Mutating a nanobody against a VaFE repeat protein

The target is a VaFE repeat-containing surface-anchored protein from Actinomycetaceae.

Target sequence: HAEFKGDGRFGPDTTHIQQALLFFPDGLEVSEGNKGKAETIASVELPAKNGFYPSVGATQFKMKQDKEGLVPGTYVFVSTFKGDDRVKPFVSPVTDKTEQYTITRTPGIRTTLMYEKQKTVPGYGKRILTDKVCYTNVKPGKEYTVEGTLMDKATGKPLVDAQGKKVTASKTLTPKEANGCVDVEFTVDASLFAGKTTVAFEKLLHEGKEVAV

Starting nanobody, numbered sequentially rather than by an antibody scheme: QVQLVESGGGLVQTGGSLRLSCAASGRSIYRYAIGWFRQAPGKEREFVSSIVSLFDLTFYANSVKGRFTISRDNAKNTVYLQMNSLKAEDTAVYYCAAATLDGVTVDRPESYDYWGQGTQVTVSS

Backbone model:
């Protein structure tokens, strides 16, 4: 919904206002600099009436879909008036949140494979366990952190090292696509974990907040 | 490509009613602006009414507001123009037109790319 305001001299049906609906897919920042990269869903020119024109509601158009449902991203209504002898030009900014409608999908994370890639130097007894962690529905181009804790499957408790500290690891990434995988490497003392079944508890963080487990 | 066929024209007395139909084929009307325009002998084609289904918007020329109603039936891919309280000055050939939503000026005939062949409406005393 956008209202066009003039200096009070705008007459009915004396001009036209362009109304466009743009789509910024996830990964394309909603900004004036990126406006030209957005997809134009529709554009029309509407007769103006006493400084007002009919509002366009998001519920009246078909949103983009793929096999998983609605495509995530932001729809933005943009009004443009080029001006005339009585009314100043106006272009509504794409950053006006009141003209935006955002579709999101819930992020997900899961372990797909845990394996030992290599041992550390001989004589130290250190081993590297690698958890291949796959994520879904993250926002491309945004920074995420995967934080993992090794757990004893039988007890449900975190594994602790010789100093009583939990065995943890983290990986920071900036995905290029909404779905993908990353390796999280844990360094463990093999003598402390022999004979135990271990699992990783992984969580996904964005801007310090947990968005998936 | 969309193809348009008008129907429902005819002879009617002043104060009477007619309903025009614009049946579309080849493409769904949902993604088009659909307009009604009319042309009387010796006059230029003038805007009557239009509908933008995607945005659920309708527009009317001042001369027909309150008397004419544009509507659509998505299942039949058809747009209707209900014309009530008809006057002698409504006599014209009525055309249905379609344009893609790529900058169309909804009340201007030069913005429309696809046209029907027209249906005659004659209003007599």
């Amino acid at each position: 919904h956008a209202e066009f305001k003039g200096d009070g001299r705008f007459g009915p049906d004396t001009t036209h206002i362009q109304q466009a609906l743009l789509f910024f897919p996830d990964g394309l920042e909603v900004s004036e600099g990126n406006k030209g990269k957005a997809e134009t869903i529709a554009s029309v020119e509407l007769p103006a009436k006493n400084g007002f024109y009919p509002s366009v509601g998001a519920t009246q158009f078909k949103m983009k879909q793929d096999k998983e449902g609605l495509v995530p991203g932001t729809y933005v209504f943009v009004s443009t008036f080029k001006g005339d002898d009585r009314v100043k030009p106006f272009v509504s900014p794409v950053t006006d949140k009141t003209e935006q409608y955002t579709i999101t999908r819930t992020p997900g994370i899961r372990t797909t494979l845990m394996y030992e890639k290599q041992k550390t130097v001989p004589g130290y007894g250190k081993r590297i366990l690698t958890d291949k962690v796959c994520y879904t529905n993250v926002k491309p181009g945004k920074e995420y952190t995967v934080e993992g804790t090794l757990m004893d499957k039988a007890t449900g408790k975190p594994l602790v090292d010789a100093q009583g500290k939990k065995v943890t690891a983290s990986k920071t990434l900036t995905p290029k696509e909404a779905n993908g995988c990353v390796d999280v490497e844990f360094t463990v003392d093999a003598s402390l974990f022999a004979g135990k079944t271990t699992v990783a508890f992984e969580k996904l963080l964005h801007e310090g907040k947990e968005v998936a487990v | 490509q969309v193809q348009l066929v008008e129907s429902g024209g005819g002879l009617v007395q002043t104060g009477g009613s007619l309903r025009l139909s614009c049946a579309a084929s080849g493409r769904s009307i949902y993604r088009y602006a659909i307009g009604w325009f009319r042309q009387a002998p010796g006059k230029e084609r003038e805007f009557v009414s239009s509908i933008v289904s995607l945005f659920d918007l309708t527009f009317y020329a001042n001369s027909v507001k309150g008397r004419f109603t544009i509507s659509r039936d998505n299942a039949k891919n058809t747009v209707y123009l209900q014309m009530n309280s008809l006057k002698a000055e409504d006599t014209a050939v009525y055309y249905c037109a379609a344009a893609t939503l790529d900058g169309v000026t909804v009340d201007r005939p030069e913005s429309y790319d696809y046209w029907g062949q027209g249906t005659q409406v004659t209003v007599s005393s």

Every structure and outcome here is a computer prediction, not a laboratory measurement.

The first trial was Tyr30→Trp, in the nanobody's CDR1 loop. The tyrosine had rested against the target's Phe61 and Lys62 and hydrogen-bonded to the backbone of Gln60 and Lys62. The variant was flagged as probably a looser binder than the starting sequence, which remained the working design. The tryptophan could not be placed with confidence, so any explanation is tentative, but it is bulkier than tyrosine and lacks the hydroxyl that may have anchored this loop.

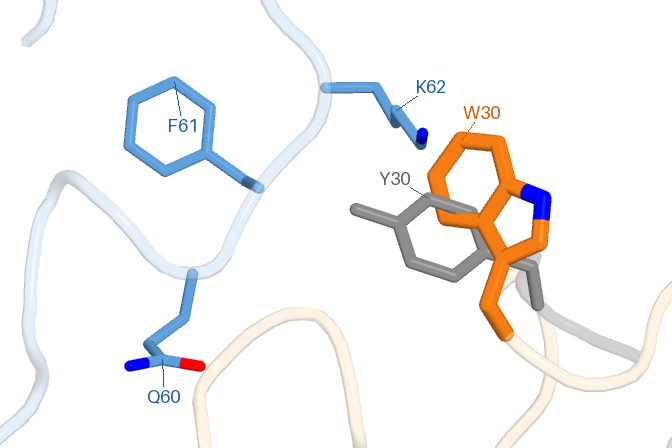
Tyr30→Trp beside the target's Gln60, Phe61 and Lys62, with the old side chain in gray, the new one in orange and target residues in blue. Each close-up shows one of several predicted models, with close polar atoms joined by dashes; only those that persist from model to model count as bonds in the text.

Next came Thr105→Arg in CDR3, where the threonine had touched the target's His16 and Glu45 and made a hydrogen bond to the latter. In silico, affinity was on par with the working design, and the mutation was not kept. Arginine touched the same residues and formed a salt bridge with Glu45. Elsewhere, the nanobody's Gly103 gained a hydrogen bond to the target's Ser43 and its Arg108 met His16, while its Tyr30 lost the bond to Gln60. The salt bridge may have only just repaid the cost of pulling charged groups from water and restraining a long side chain.

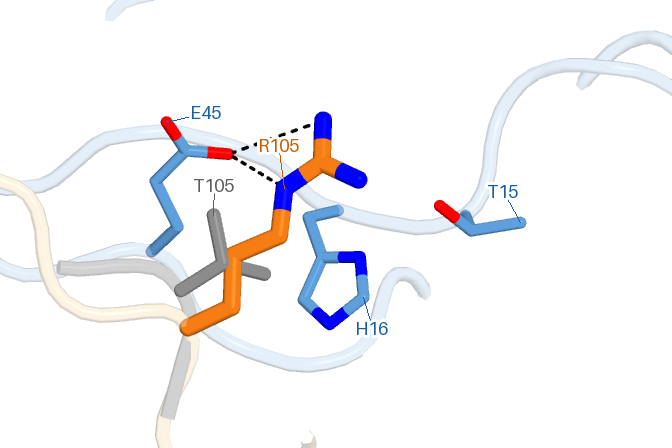
Thr105→Arg with the target's Thr15, His16 and Glu45.

The third trial, Val106→Pro, moved one step along CDR3. This valine had leaned on the target's Leu46 and shared a backbone hydrogen bond with Glu45. Incorporating proline was predicted to reduce affinity sharply, so valine stayed. No reliable pose emerged. Proline has no backbone NH to donate and restricts the shape of the chain, so it probably disrupted the pairing of CDR3 with the target strand running from Ser43 to Glu45.

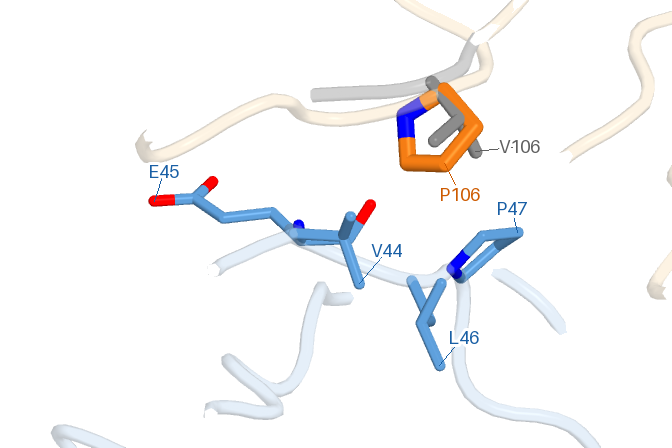
Val106→Pro laid onto the earlier design's pose, with the target's Val44, Glu45, Leu46 and Pro47.

In CDR2, Leu57→Tyr replaced a side chain that had sat against the target's Leu46 and Pro54. The variant's predicted affinity, set against the working design, came out ahead, and Tyr57 was carried forward. The tyrosine gave up Pro54 but kept Leu46, reached the target's Gln19, Ser55 and Val56, and hydrogen-bonded to Gln19. The nanobody's Phe55 lost touch with Val56. A long ring with a polar tip seemed to suit a site offering both a greasy surface and a glutamine side chain.

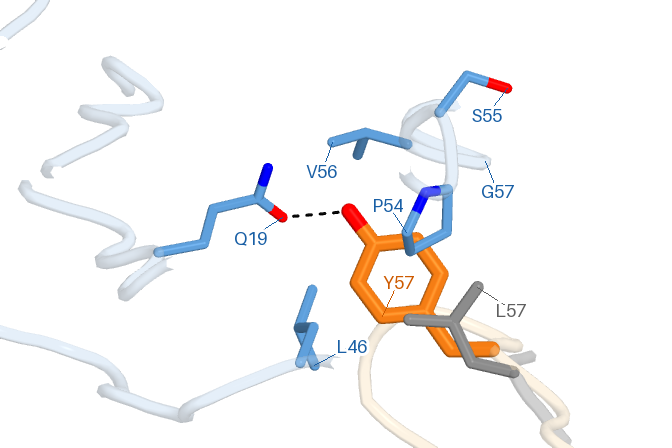
Leu57→Tyr among the target's Gln19, Leu46, Pro54, Ser55, Val56 and Gly57.

The fifth trial made the same swap nearby in CDR2, Leu54→Tyr. That leucine had packed only against the target's Phe61. In models of the complex, the variant bound more favorably than the working design and took its place, now with tyrosines at both 54 and 57. Tyr54 spread across the target's Ile41, Ala42, Phe61 and Lys62 and hydrogen-bonded to the Lys62 backbone, while the nanobody's Phe55 also came to rest on Phe61. The ring probably covered nonpolar surface that leucine had left open, linking the strand at Ile41 to the loop at Lys62.

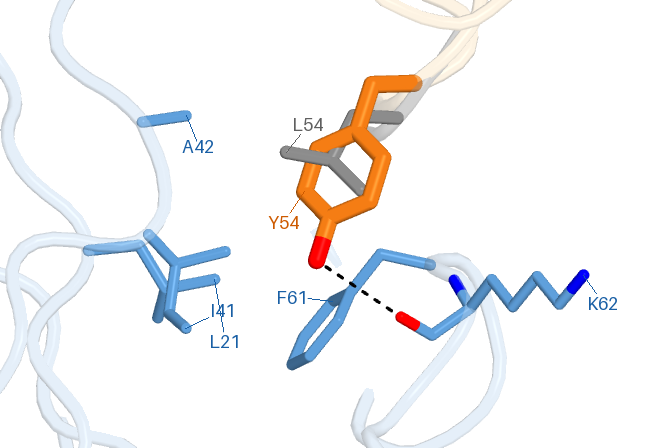
Leu54→Tyr with the target's Leu21, Ile41, Ala42, Phe61 and Lys62.

Back in CDR3, Val104→Arg changed a residue whose side chain had lain on the target's Val44 and whose backbone had bonded to that of Glu45. This one was flagged as probably much looser than the working design and was dropped. The backbone bond survived, but the Val44 contact did not. The nanobody's Arg31 also lost its hydrogen bond to the Ile41 backbone, and its Val106 came away from Pro47. Valine favors strand geometry and matches a nonpolar neighbor, and a flexible, charged arginine was likely a poor substitute on both grounds.

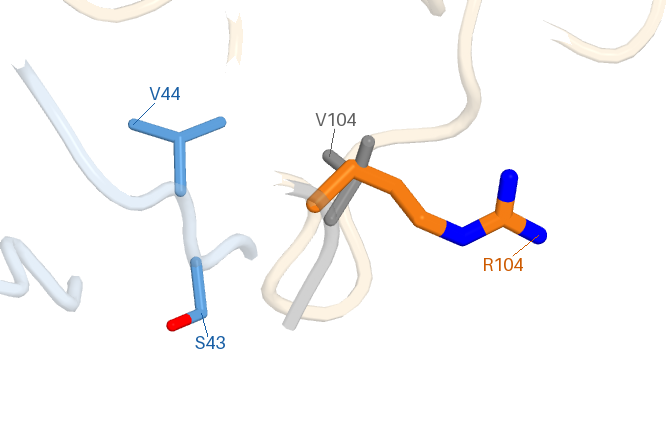
Val104→Arg next to the target's Ser43 and Val44.

The seventh trial was Asp102→Gly, at a CDR3 position that had only grazed the target's Ser43. Computed affinity declined steeply relative to the working design, and aspartate was retained. The variant had no dependable pose, and so faint an original contact does not explain the result. One possibility is that aspartate helped hold the loop in shape, whereas glycine left it too floppy.

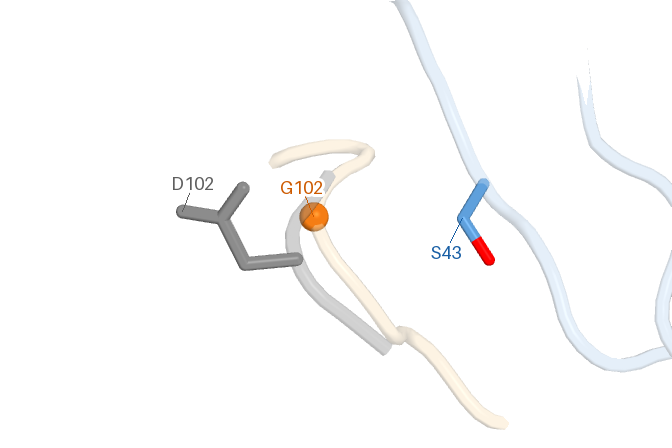
Asp102→Gly near the target's Ser43.

Leu101→Val shortened the adjacent CDR3 side chain. The leucine had nestled against the target's Ala42 and Val44, with a backbone hydrogen bond to Ser43. Valine was predicted to cut affinity substantially and was not adopted. It preserved all of those contacts, although the nanobody's Phe55 slipped off the target's Phe61. That says little about why the loss was so large; perhaps the shorter side chain filled the space less snugly.

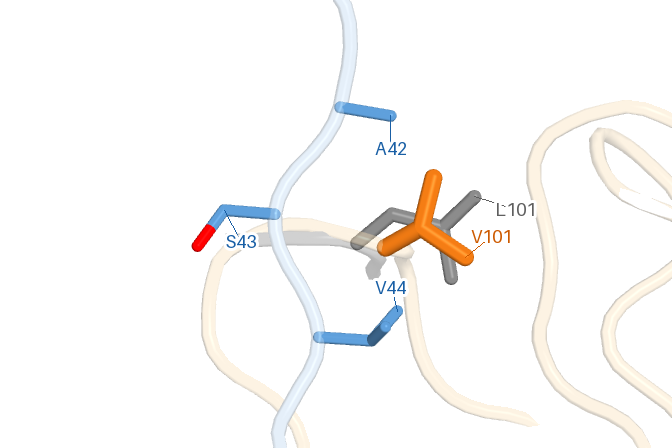
Leu101→Val against the target's Ala42, Ser43 and Val44.

The ninth trial, Tyr54→Ala, removed the CDR2 ring that had spanned the target's Ile41, Ala42, Phe61 and Lys62 and bonded to the Lys62 backbone. Set against the working design, its modelled affinity came out far behind, so tyrosine stayed. Alanine merely brushed Gln60 and Phe61. The nanobody's Arg31 lost its bond to Ile41, and its Phe55 lost contact with Phe77, suggesting that the ring had steadied its neighbors as well as gripping the target.

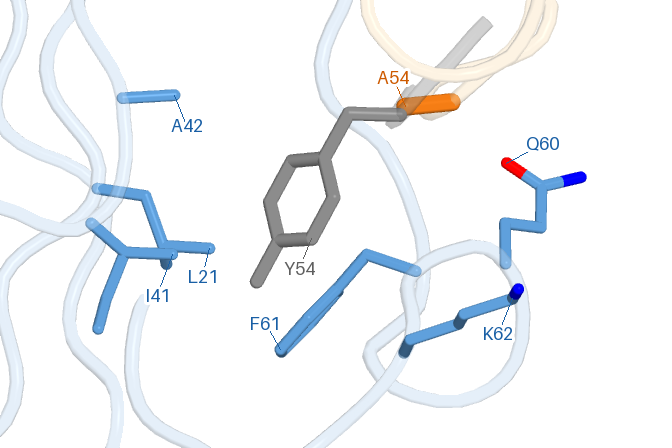
Tyr54→Ala with the target's Leu21, Ile41, Ala42, Gln60, Phe61 and Lys62.

Phe55→Tyr added a hydroxyl to the next CDR2 residue, which had been tucked among the target's Leu21, Ala42, Phe61 and Phe77. In the predicted complex, the variant bound much less favorably than the working design, and it was set aside. Of those partners the new ring kept only Phe61, meeting Val56 and Gln60 instead, and the nanobody's Tyr54 lost Ala42. This hydrophobic pocket probably offered neither room nor a bonding partner for a hydroxyl, forcing the ring to shift.

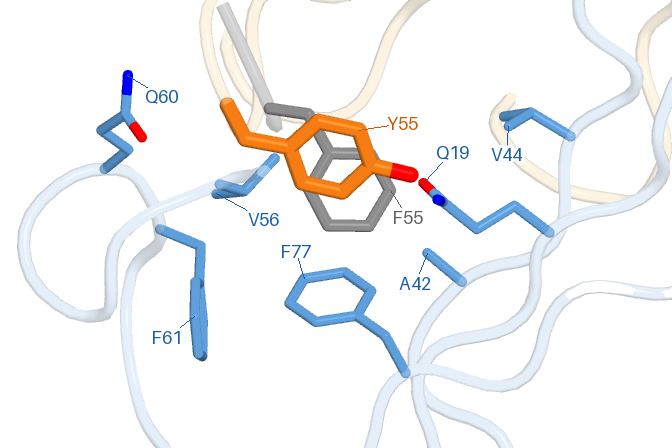
Phe55→Tyr among the target's Gln19, Ala42, Val44, Val56, Gln60, Phe61 and Phe77.

The eleventh trial, Tyr54→Ile, put a branched aliphatic side chain where tyrosine had touched the target's Ile41, Ala42, Phe61 and Lys62. It was flagged as probably looser than the working design and went no further. Like the original leucine, isoleucine packed only on Phe61, with no bond to the Lys62 backbone, although the nanobody's Tyr57 picked up the target's Ser55. Greasiness alone apparently could not replace the reach and hydroxyl of tyrosine.

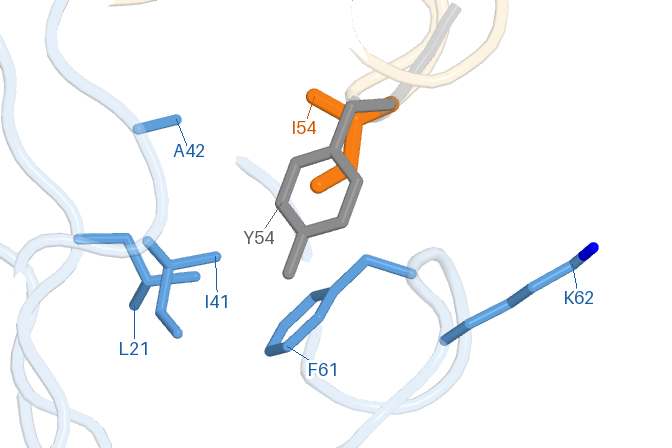
Tyr54→Ile with the target's Leu21, Ile41, Ala42, Phe61 and Lys62.

Val106→Pro then came up again, this time alongside both CDR2 tyrosines. Here the valine had contacted the target's Pro47 as well as Leu46, and still bonded to the Glu45 backbone. In silico, affinity fell far below that of the working design, which was left unchanged. Once more the pose was uncertain. The added CDR2 contacts seemingly could not make up for a break in the backbone pairing.

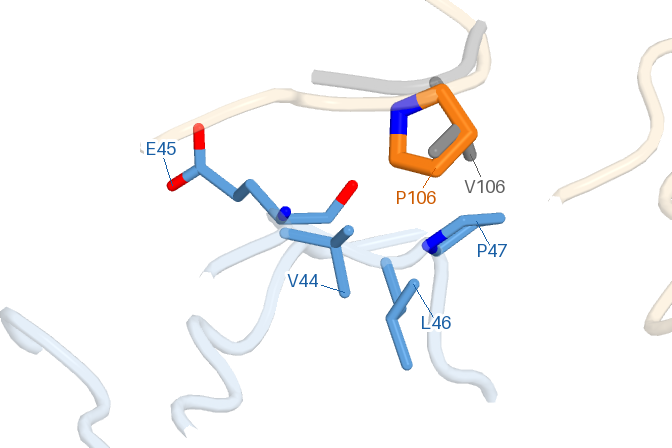
Val106→Pro overlaid on the earlier design's pose, beside the target's Val44, Glu45, Leu46 and Pro47.

The thirteenth trial, Phe55→Leu, placed a smaller nonpolar residue at the CDR2 position that had met the target's Leu21, Ala42, Phe61 and Phe77. The mutation was expected to reduce affinity greatly, so phenylalanine remained. Leucine touched only Val56 and Phe61. The nanobody's Arg31 also lost its bond to Ile41, and its Tyr57 stopped packing on Gln19. Together with the tyrosine result, this suggested a pocket that needed the full length of an aromatic ring without a polar tip.

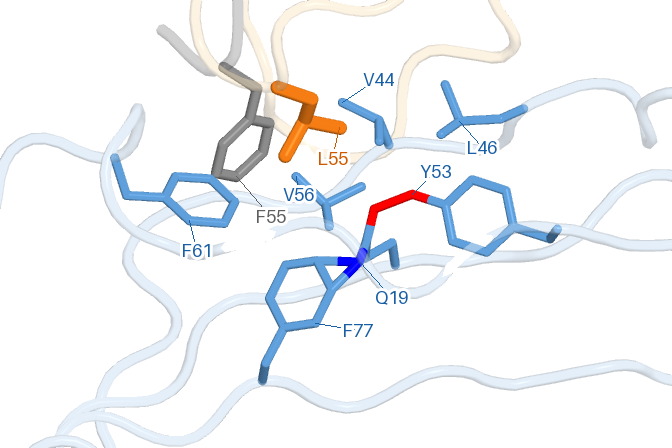
Phe55→Leu with the target's Gln19, Val44, Leu46, Tyr53, Val56, Phe61 and Phe77.

Tyr57→Val replaced the CDR2 ring that had lain against the target's Gln19 and Leu46 and hydrogen-bonded to Gln19. Its computed affinity came out far behind the working design's, and the mutation was discarded. Valine reached only the target's Val56, while the nanobody's Phe55 traded Phe61 for Val44. Valine was probably too short to reach Leu46, as both leucine and tyrosine had, and it had no polar group to offer Gln19.

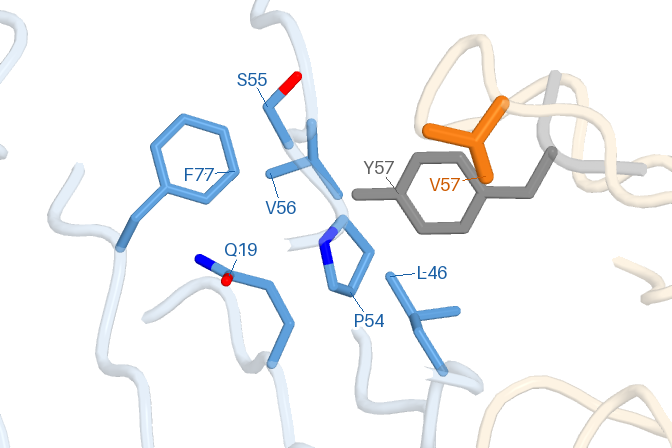
Tyr57→Val among the target's Gln19, Leu46, Pro54, Ser55, Val56 and Phe77.

The fifteenth trial was Tyr54→Val, again replacing the ring that had covered the target's Ile41, Ala42, Phe61 and Lys62. In the modelled complex, it bound far less favorably than the working design, so Tyr54 was kept. Valine made only glancing contact with Ala42, Gln60 and Phe61, and the nanobody's Phe55 lost Phe61. Reach seemed to matter here: alanine and valine fell short, leucine and isoleucine got as far as Phe61, and only tyrosine spanned the patch.

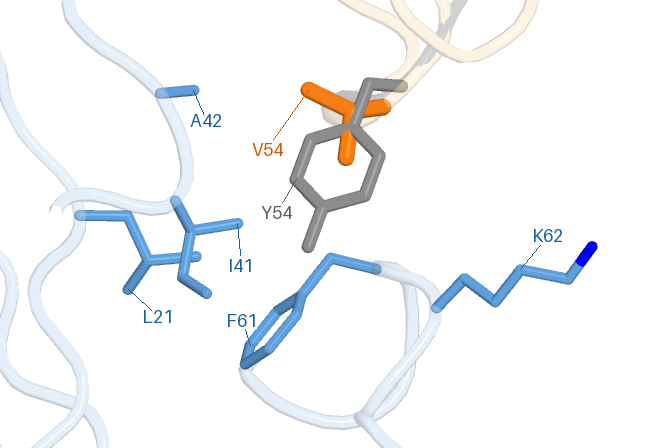
Tyr54→Val with the target's Leu21, Ile41, Ala42, Phe61 and Lys62.

The best design overall carried Leu54→Tyr and Leu57→Tyr. It was predicted to bind far better than the starting nanobody, with moderate confidence in the modelled interface.

Final sequence: QVQLVESGGGLVQTGGSLRLSCAASGRSIYRYAIGWFRQAPGKEREFVSSIVSYFDYTFYANSVKGRFTISRDNAKNTVYLQMNSLKAEDTAVYYCAAATLDGVTVDRPESYDYWGQGTQVTVSS

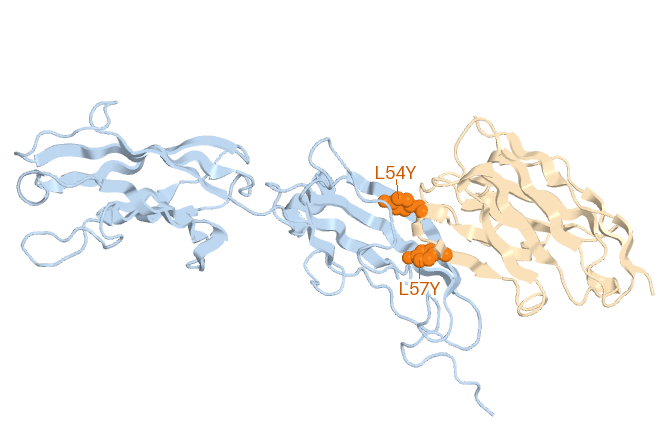
The whole final complex, with the target in pale blue, the nanobody in pale orange and the side chains that differ from the start as orange spheres.

The predictions favored a binder that combined aromatic side chains in CDR2 with backbone pairing in CDR3. In CDR2, that meant tyrosine at 54 to span the target's Ile41 to Lys62 patch, phenylalanine at 55 for the pocket lined by Leu21, Ala42, Phe61 and Phe77, and tyrosine at 57 to lie on Leu46 and bond to Gln19. In CDR1, tyrosine at 30 bonded to the target's Lys62 backbone and was preferred to tryptophan.

In CDR3, the nanobody's Leu101, Gly103, Val104 and Val106 paired with the backbone of the target's Ser43 and Glu45, with the leucine and valines covering nonpolar surface alongside. Position 105 accepted either threonine or arginine opposite Glu45. The nanobody's Arg31, Phe59 and Asp107 also made contacts but, like Gly103, were never varied. The models argued against smaller aliphatic residues at 54, 55 and 57, a hydroxyl on the ring at 55, valine at 101, glycine at 102, arginine at 104 and proline at 106.